Antibody recognition of a Hyphomicrobium DUF3572 domain-containing protein

The target had the sequence: MQSDRAESIGVSALLFLAGETDRLVRFLTLTGLGPAELRAESRSPRILAAVLEHLLQDESLLLVFCASDSVPPEDIAPARRLLAEIAGEIDDPEFSA

The starting antibody Fv was: VH: QVQLVQSGAEVKKPGESVKVSCKASGYTFTNYAIHWVRQAPGQGLEWMGWISPIDGDTQYNEKFKGRVTITADKSTSTAYMELSSLRSEDTAVYYCARLLYRRAYWGQGTTVTVSS VL: DIQMTQSPSSLSASVGDRVTITCKASQNINKFLAWYQQKPGKAPKLLISSASRLQSGVPSRFSGSGSGTDFTLTISSLQPEDFATYFCQQYLSDPLTFGQGTKVEIK

Here is the predicted structure of the unmutated complex.
Amino acid sequence: MQSDRAESIGVSALLFLAGETDRLVRFLTLTGLGPAELRAESRSPRILAAVLEHLLQDESLLLVFCASDSVPPEDIAPARRLLAEIAGEIDDPEFSA
Amino acid sequence: QVQLVQSGAEVKKPGESVKVSCKASGYTFTNYAIHWVRQAPGQGLEWMGWISPIDGDTQYNEKFKGRVTITADKSTSTAYMELSSLRSEDTAVYYCARLLYRRAYWGQGTTVTVSS
Amino acid sequence: DIQMTQSPSSLSASVGDRVTITCKASQNINKFLAWYQQKPGKAPKLLISSASRLQSGVPSRFSGSGSGTDFTLTISSLQPEDFATYFCQQYLSDPLTFGQGTKVEIK
Repeated sequence: MQSDRAESIGVSALLFLAGETDRLVRFLTLTGLGPAELRAESRSPRILAAVLEHLLQDESLLLVFCASDSVPPEDIAPARRLLAEIAGEIDDPEFSA
Repeated sequence: QVQLVQSGAEVKKPGESVKVSCKASGYTFTNYAIHWVRQAPGQGLEWMGWISPIDGDTQYNEKFKGRVTITADKSTSTAYMELSSLRSEDTAVYYCARLLYRRAYWGQGTTVTVSS
Repeated sequence: DIQMTQSPSSLSASVGDRVTITCKASQNINKFLAWYQQKPGKAPKLLISSASRLQSGVPSRFSGSGSGTDFTLTISSLQPEDFATYFCQQYLSDPLTFGQGTKVEIK
């Protein structure tokens, strides 16, 4: 998995969540992220990894995303892992899964 | 451990500018926004803006429109806030912060005194 | 801009007292509210995020509640180290805004 593709999948997933208020609020509530933080850090590998982790924990939502954005479901976990590696675990110990 | 270390106190005259530095350590600098918040003596906290060091994107509080510039230097992991056309009411402690939902990290503060 | 109004602006209390501080937002901020503690000459310390999520290392006598526009910080049994100024802060949207603060003083 190349970093450009992982980033692209993460951005697409973030836009997918942001397209429906209930999905976005649930993501923010579960992760503890604020909307203002998300705007400031939306390109951060840390944030994009958190989005993909959220989808991986909700299979029905994951499959809706993958169908709507033509992303193979098998690509999501590798993309999350690469983004998390780029972000580094020591940056926010309470954030890492 | 995460640290934000700010430059030292400044004494300025009205009309001058001040540039405060904030050196970050203990984390990947480009992964987190840096916010600037000030506090006048005996007063509350006032948000000035943020910078995203990964791409240099910024957002400013409109109150400071045209007077505040926030920058970042990725090579030194340092953010800067410059406030121009200083007035006596700009006398405050200026903080840089990583204002995260799970863990907030604040610099020690930089006192800026503006007097004639 | 979203205004945050705290009440009271100050209070006097004794060790062991139950203290309640309120914060009102000018519009619905869901649960995107934080509480900070600040002692003289020090940077603010985050106590609570998401209206009720206690930060790691913060004593369990601190609690937060509310959603929408009305929020409460409670200290169940005030300790000597809790004499400080407390601020609420909304993080729904820019500009980020803080309440004016509540100073908790020894009686």

The site combined a largely nonpolar patch around L28 and P35, a charged stretch from E37 to R46, and an acidic tail. Binder residues are marked heavy or light, unmarked residues belong to the target, and numbering is sequential along each chain. All structures and binding effects were computed, not measured.

The starting design served as the first reference, the best design so far. Heavy Y27R replaced a tyrosine resting on D91. Predicted affinity declined sharply. The complex could not be placed reliably, leaving the cause unclear.

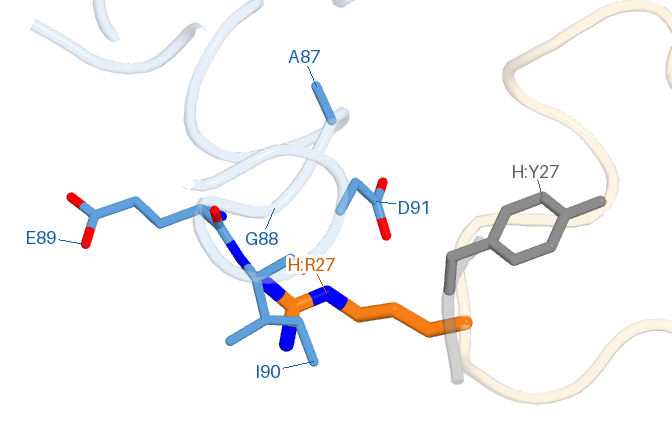
Heavy Y27R overlaid on the reference pose near D91, with the old side chain gray, the new orange and target residues blue. The close-ups each come from a single predicted structure, whose polar contacts are dashed; a bond that most other predictions lack is treated as absent in the text.

Heavy W50E, heavy L99H and light S50T changed residues that respectively lay against A40, brushed E37 and brushed G32. The modelled grip loosened. No dependable structure emerged to explain why.

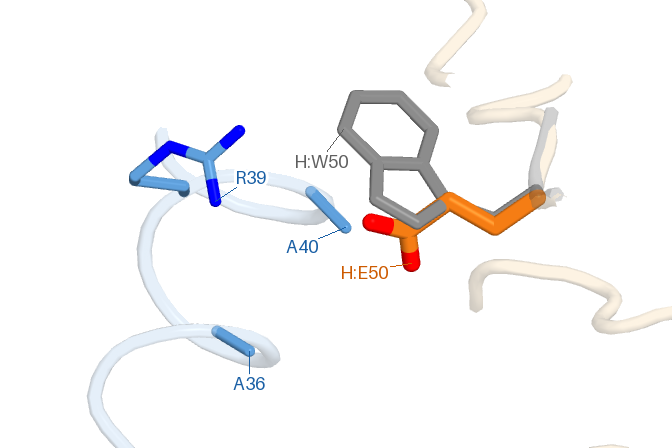
Heavy W50E overlaid on the reference pose near A40.

Light F32W, light Q55A and light L92V came next. The phenylalanine had covered L28, G34 and P35, the leucine touched P35, and the glutamine had no steady partner. Predicted affinity rose, and this variant became the reference. Light W32 lay on L28 and P35, the light V92 backbone hydrogen-bonded to R39, and heavy N31 and heavy Y32 gained hydrogen bonds. A broader ring plausibly suited the nonpolar patch, though no mutation was isolated.

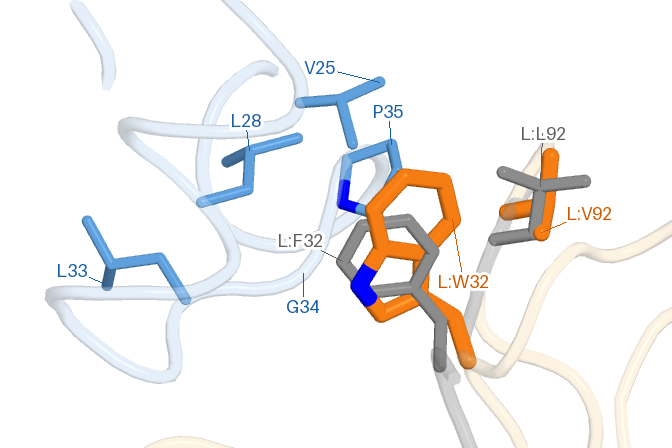
Light F32W and light L92V near L28 and P35.

Heavy T28R, heavy L100R and heavy Y101H replaced a threonine against D92, a leucine grazing G32 and E37, and a tyrosine against L33, E37, R46 and E94. The consequence was a predicted gain in binding, and all were kept. Heavy R28 hydrogen-bonded to the I86 backbone, and the heavy H101 backbone to E37. Heavy R100 formed salt bridges with E37 and E41, which may have outweighed repulsion from nearby R46.

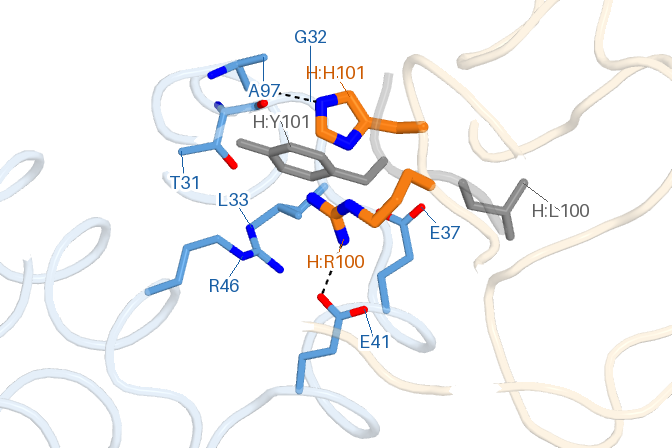
Heavy L100R and heavy Y101H near E37, E41 and R46.

Heavy Y27R, light K31F and light S93E altered residues whose only steady contact was the serine's slight touch on A36. The computed outcome was negative for binding. Light F31 met T29, light E93 brushed A36 and R39, and heavy R27 found no partner. E94 exchanged its salt bridge to heavy R103 for one to heavy R100, but no clear cause emerged.

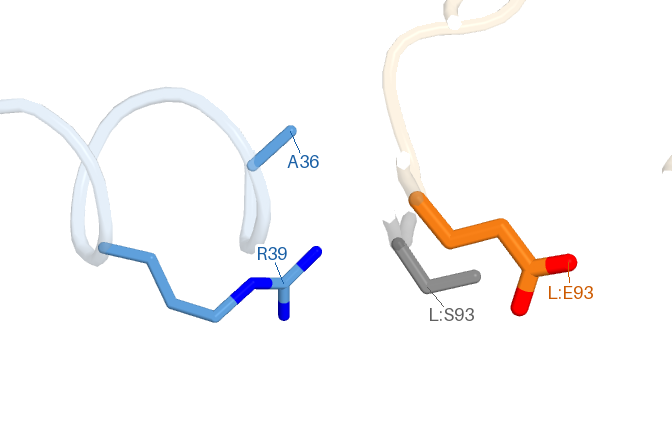
Light S93E near A36 and R39.

Heavy Y27R was then made alone, at a tyrosine now lacking steady target contact. Predicted affinity declined. The arginine only grazed D91, and heavy Y105 lost its packing against E94. The tyrosine may have supported the loop's shape.

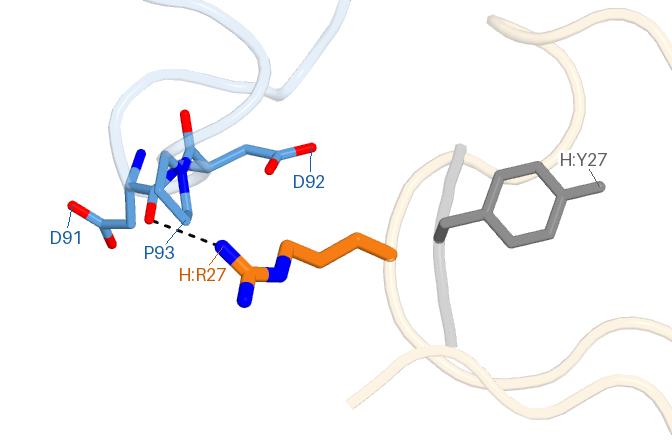
Heavy Y27R near D91, D92 and P93.

Heavy A33V, heavy R100M and light L96V changed an alanine against A40 and E41, the arginine bridging E37 and E41, and a leucine brushing A36. The modelled grip loosened greatly. Heavy V33 kept its contacts, light V96 had none, and heavy M100 merely rested on E37. Losing a polar partner for the glutamates was a likely cost.

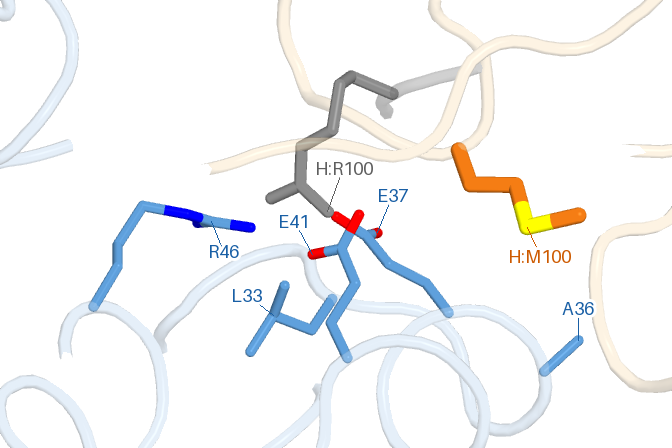
Heavy R100M near E37 and E41.

Heavy D55Y, heavy Y105M and light S93E replaced an aspartate grazing R43, a tyrosine hydrogen-bonded to E94, and the serine near A36. Predicted affinity exceeded that of the reference, which this variant replaced. Heavy Y55 lay against R43, heavy M105 left the target, and light E93 brushed A36 and R39. Aromatic packing on arginine, and new hydrogen bonds from heavy R28 and heavy R100 to the tail, may have repaid the lost contact.

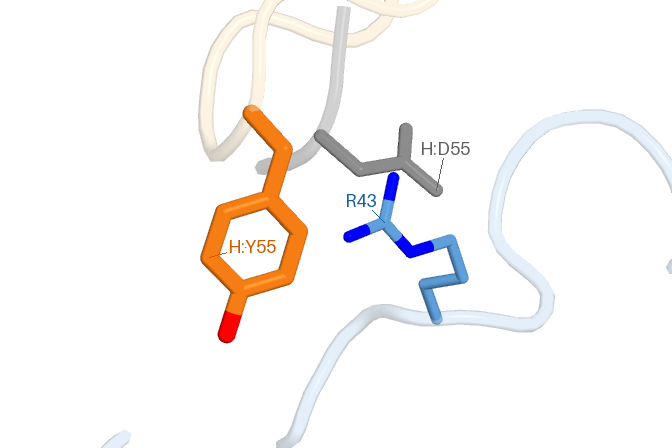
Heavy D55Y beside R43.

Heavy Y32Q, heavy R98L and heavy R102Y changed a tyrosine engaging R46, D92, E94 and F95, an arginine paired with E94, and another against G32. The consequence was a large predicted loss of binding. Heavy Q32 and heavy Y102 made only glancing contacts and heavy L98 none, suggesting a weakened hold on the tail.

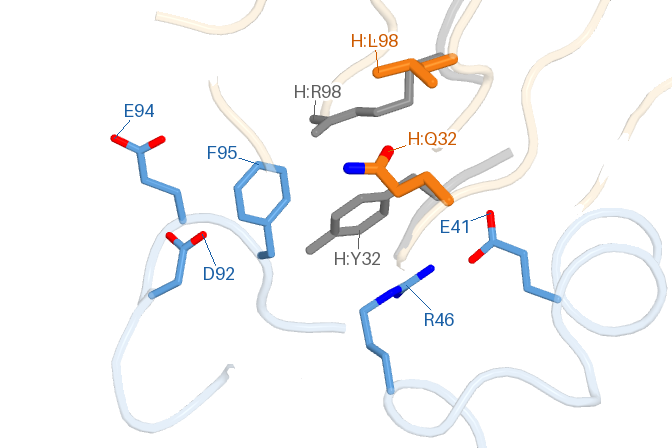
Heavy Y32Q and heavy R98L near R46, D92 and E94.

Heavy S52L, heavy R102E and light W32V replaced a serine brushing A40, the arginine on G32, and the tryptophan covering V25, L28 and P35. The computed outcome was strongly negative for binding. Heavy L52 reached E41, R43 and S44, but heavy E102 only skimmed T31 and G32, and light V32 retained just P35. Uncovering the nonpolar patch probably contributed.

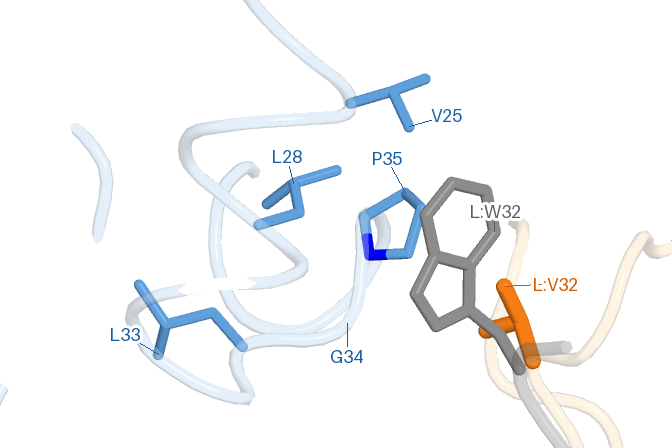
Light W32V near V25, L28 and P35.

Heavy R98P, heavy R100V and light V92S removed two arginines paired with E94, the second also with E37, and a valine whose backbone bonded to R39. Predicted affinity declined steeply. Light S92 kept that bond, but heavy P98 lost contact, heavy V100 scarcely reached E37, and the binder shifted. New contacts elsewhere apparently could not replace the lost polar network.

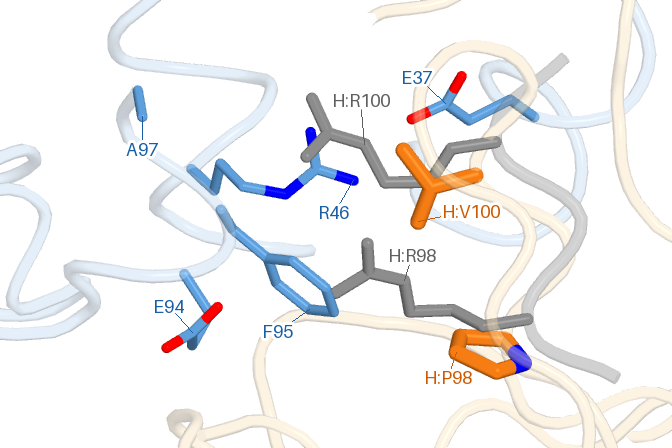
Heavy R98P and heavy R100V near E37 and E94.

Heavy G26E, heavy Y32I and light D94S altered a glycine grazing P93, the tyrosine spanning R46 and the tail, and an aspartate grazing A36. The modelled grip loosened greatly. Without a trustworthy structure, loss of the tyrosine remained only a suspected cause.

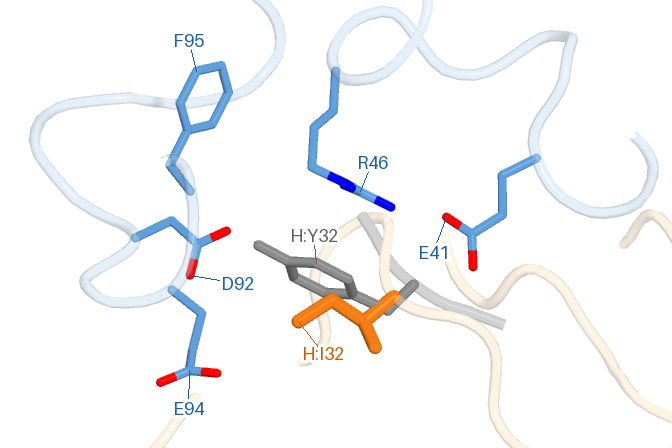
Heavy Y32I overlaid on the reference pose near R46 and E94.

Heavy S52Y enlarged the residue brushing A40. Predicted affinity fell far below that of the reference. The binder shifted, the tyrosine found no steady partner, and heavy I54 left P45. The position probably had little room for bulk, consistent with the earlier leucine variant.

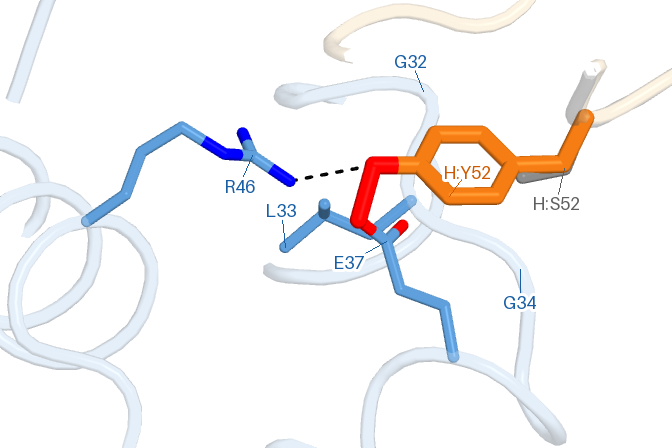
Heavy S52Y near E37 and R46, with the reference overlaid on the variant's pose.

Heavy R100H replaced an arginine that paired with E37 and E94 and bonded to the tail backbone, but lay near R46. The consequence was a predicted gain in binding, making this the reference. Histidine kept only the hydrogen bond to the A97 backbone, while heavy R28 bonded to I86 and heavy Y55 to E7. A mostly neutral ring may have relieved repulsion while offering hydrogen bonding that methionine and valine could not. Salt bridges here were evidently dispensable.

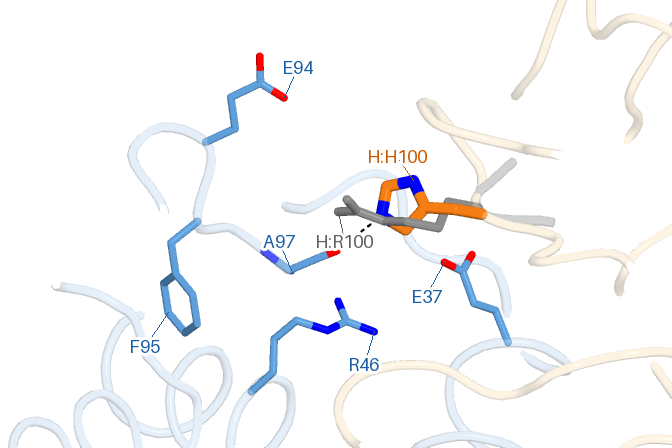
Heavy R100H near E37, R46 and A97.

Light Y91W changed a residue that rested on G34 and shared a backbone hydrogen bond with A36. The computed outcome was about flat for binding, and the reference stood. Tryptophan kept the bond and lay on A36 and E37, while heavy-chain packing on E41 diminished, apparently an even trade.

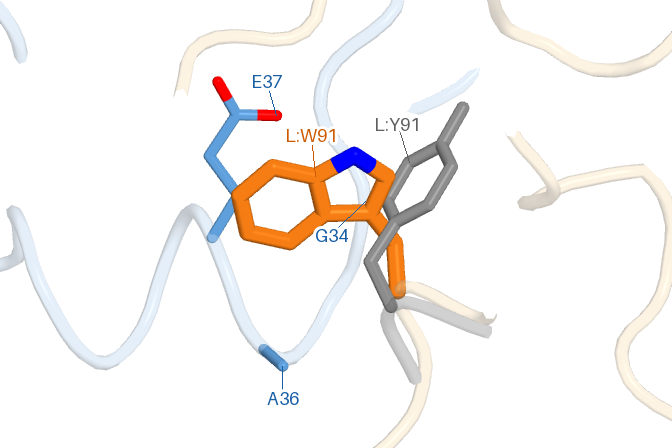
Light Y91W near G34, A36 and E37.

Heavy N31K, heavy I54L and heavy Y55W replaced an asparagine bonded to S44, R46 and A87, an isoleucine against R43 and P45, and the tyrosine engaging E7 and R43. Predicted affinity declined sharply. Heavy K31 paired with D92 but lost S44 and A87, heavy L54 lost R43, and heavy W55 hydrogen-bonded to the R43 backbone instead of E7. Precise fit seemingly mattered more than an added salt bridge.

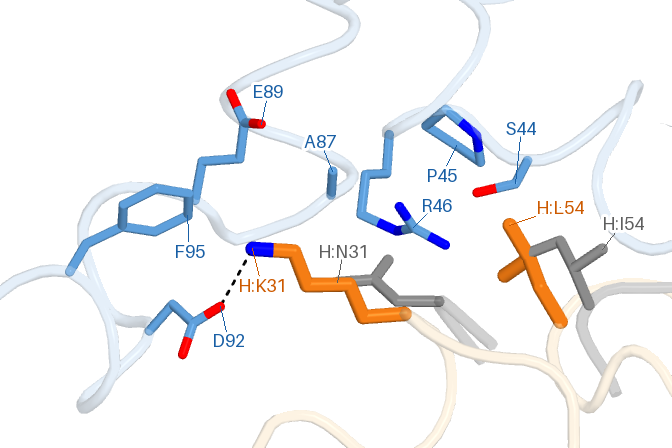
Heavy N31K and heavy I54L near P45, R46 and D92.

Heavy R28N, heavy Y32Q and heavy D57Q changed an arginine bonded to I86 and D91, a tyrosine against E41 and R46, and an aspartate paired with R43. The modelled grip loosened greatly. Heavy N28 bonded to the A87 backbone, heavy Q32 retained only R46, and heavy Q57 grazed R43. Lost salt bridges and aromatic packing could both have contributed.

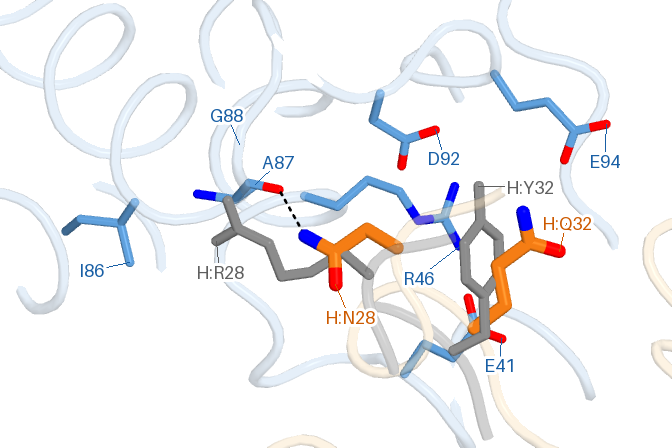
Heavy R28N and heavy Y32Q near R46, I86 and A87.

Heavy R28W, heavy D57Q and light L96Y replaced the charged partners of D91 and R43 and a leucine brushing A36. Predicted affinity fell below that of the reference. Heavy W28 spread over A87, G88, D91 and D92, light Y96 engaged A36 and E37, and heavy Q57 scarcely met R43. The added packing apparently did not repay the lost charge pairs.

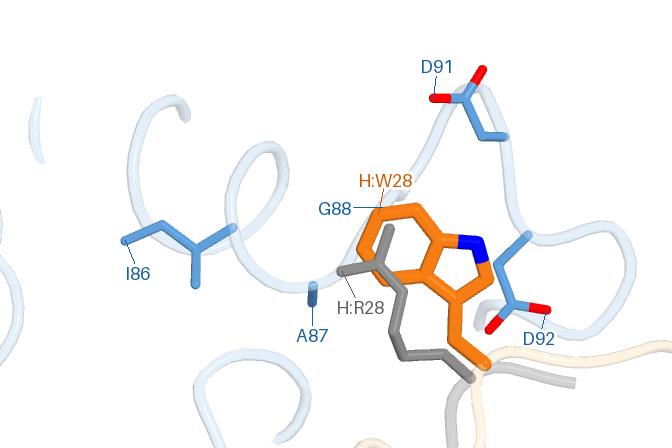
Heavy R28W near A87, D91 and D92.

The best design overall, predicted to bind far better than the start, carried heavy T28R, D55Y, L100H, Y101H and Y105M, with light F32W, Q55A, L92V and S93E: VH: QVQLVQSGAEVKKPGESVKVSCKASGYRFTNYAIHWVRQAPGQGLEWMGWISPIYGDTQYNEKFKGRVTITADKSTSTAYMELSSLRSEDTAVYYCARLHHRRAMWGQGTTVTVSS VL: DIQMTQSPSSLSASVGDRVTITCKASQNINKWLAWYQQKPGKAPKLLISSASRLASGVPSRFSGSGSGTDFTLTISSLQPEDFATYFCQQYVEDPLTFGQGTKVEIK

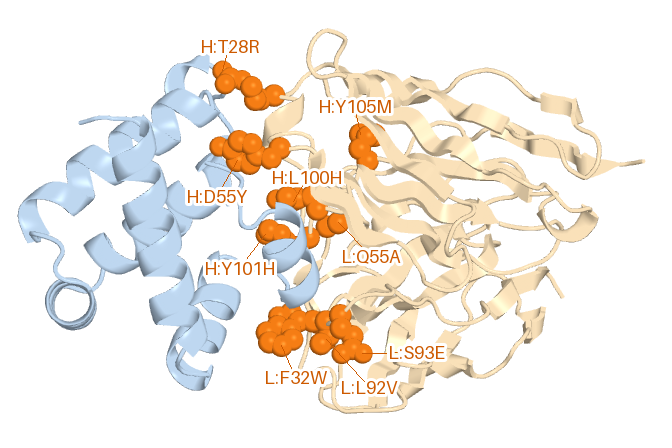
The final complex, with the target pale blue, the binder pale orange and mutated side chains as orange spheres.

The predictions favored a broad aromatic at light 32 over L28 and P35, tyrosines at heavy 32 and 55 against R46 and R43, and complementary charges at heavy R28 and heavy D57 for D91 and R43. They also favored hydrogen-bonding side chains at heavy N31, heavy H100 and heavy H101, whereas light 91 and 92 hydrogen-bonded through their backbones. Most of these preferences were inferred from combined mutations. Single mutations supported histidine over arginine at heavy 100 and argued against arginine at heavy 27 and a bulky ring at heavy 52. Less directly, the predictions discouraged nonpolar side chains at heavy 100 and removing the ring at position 32 of either chain.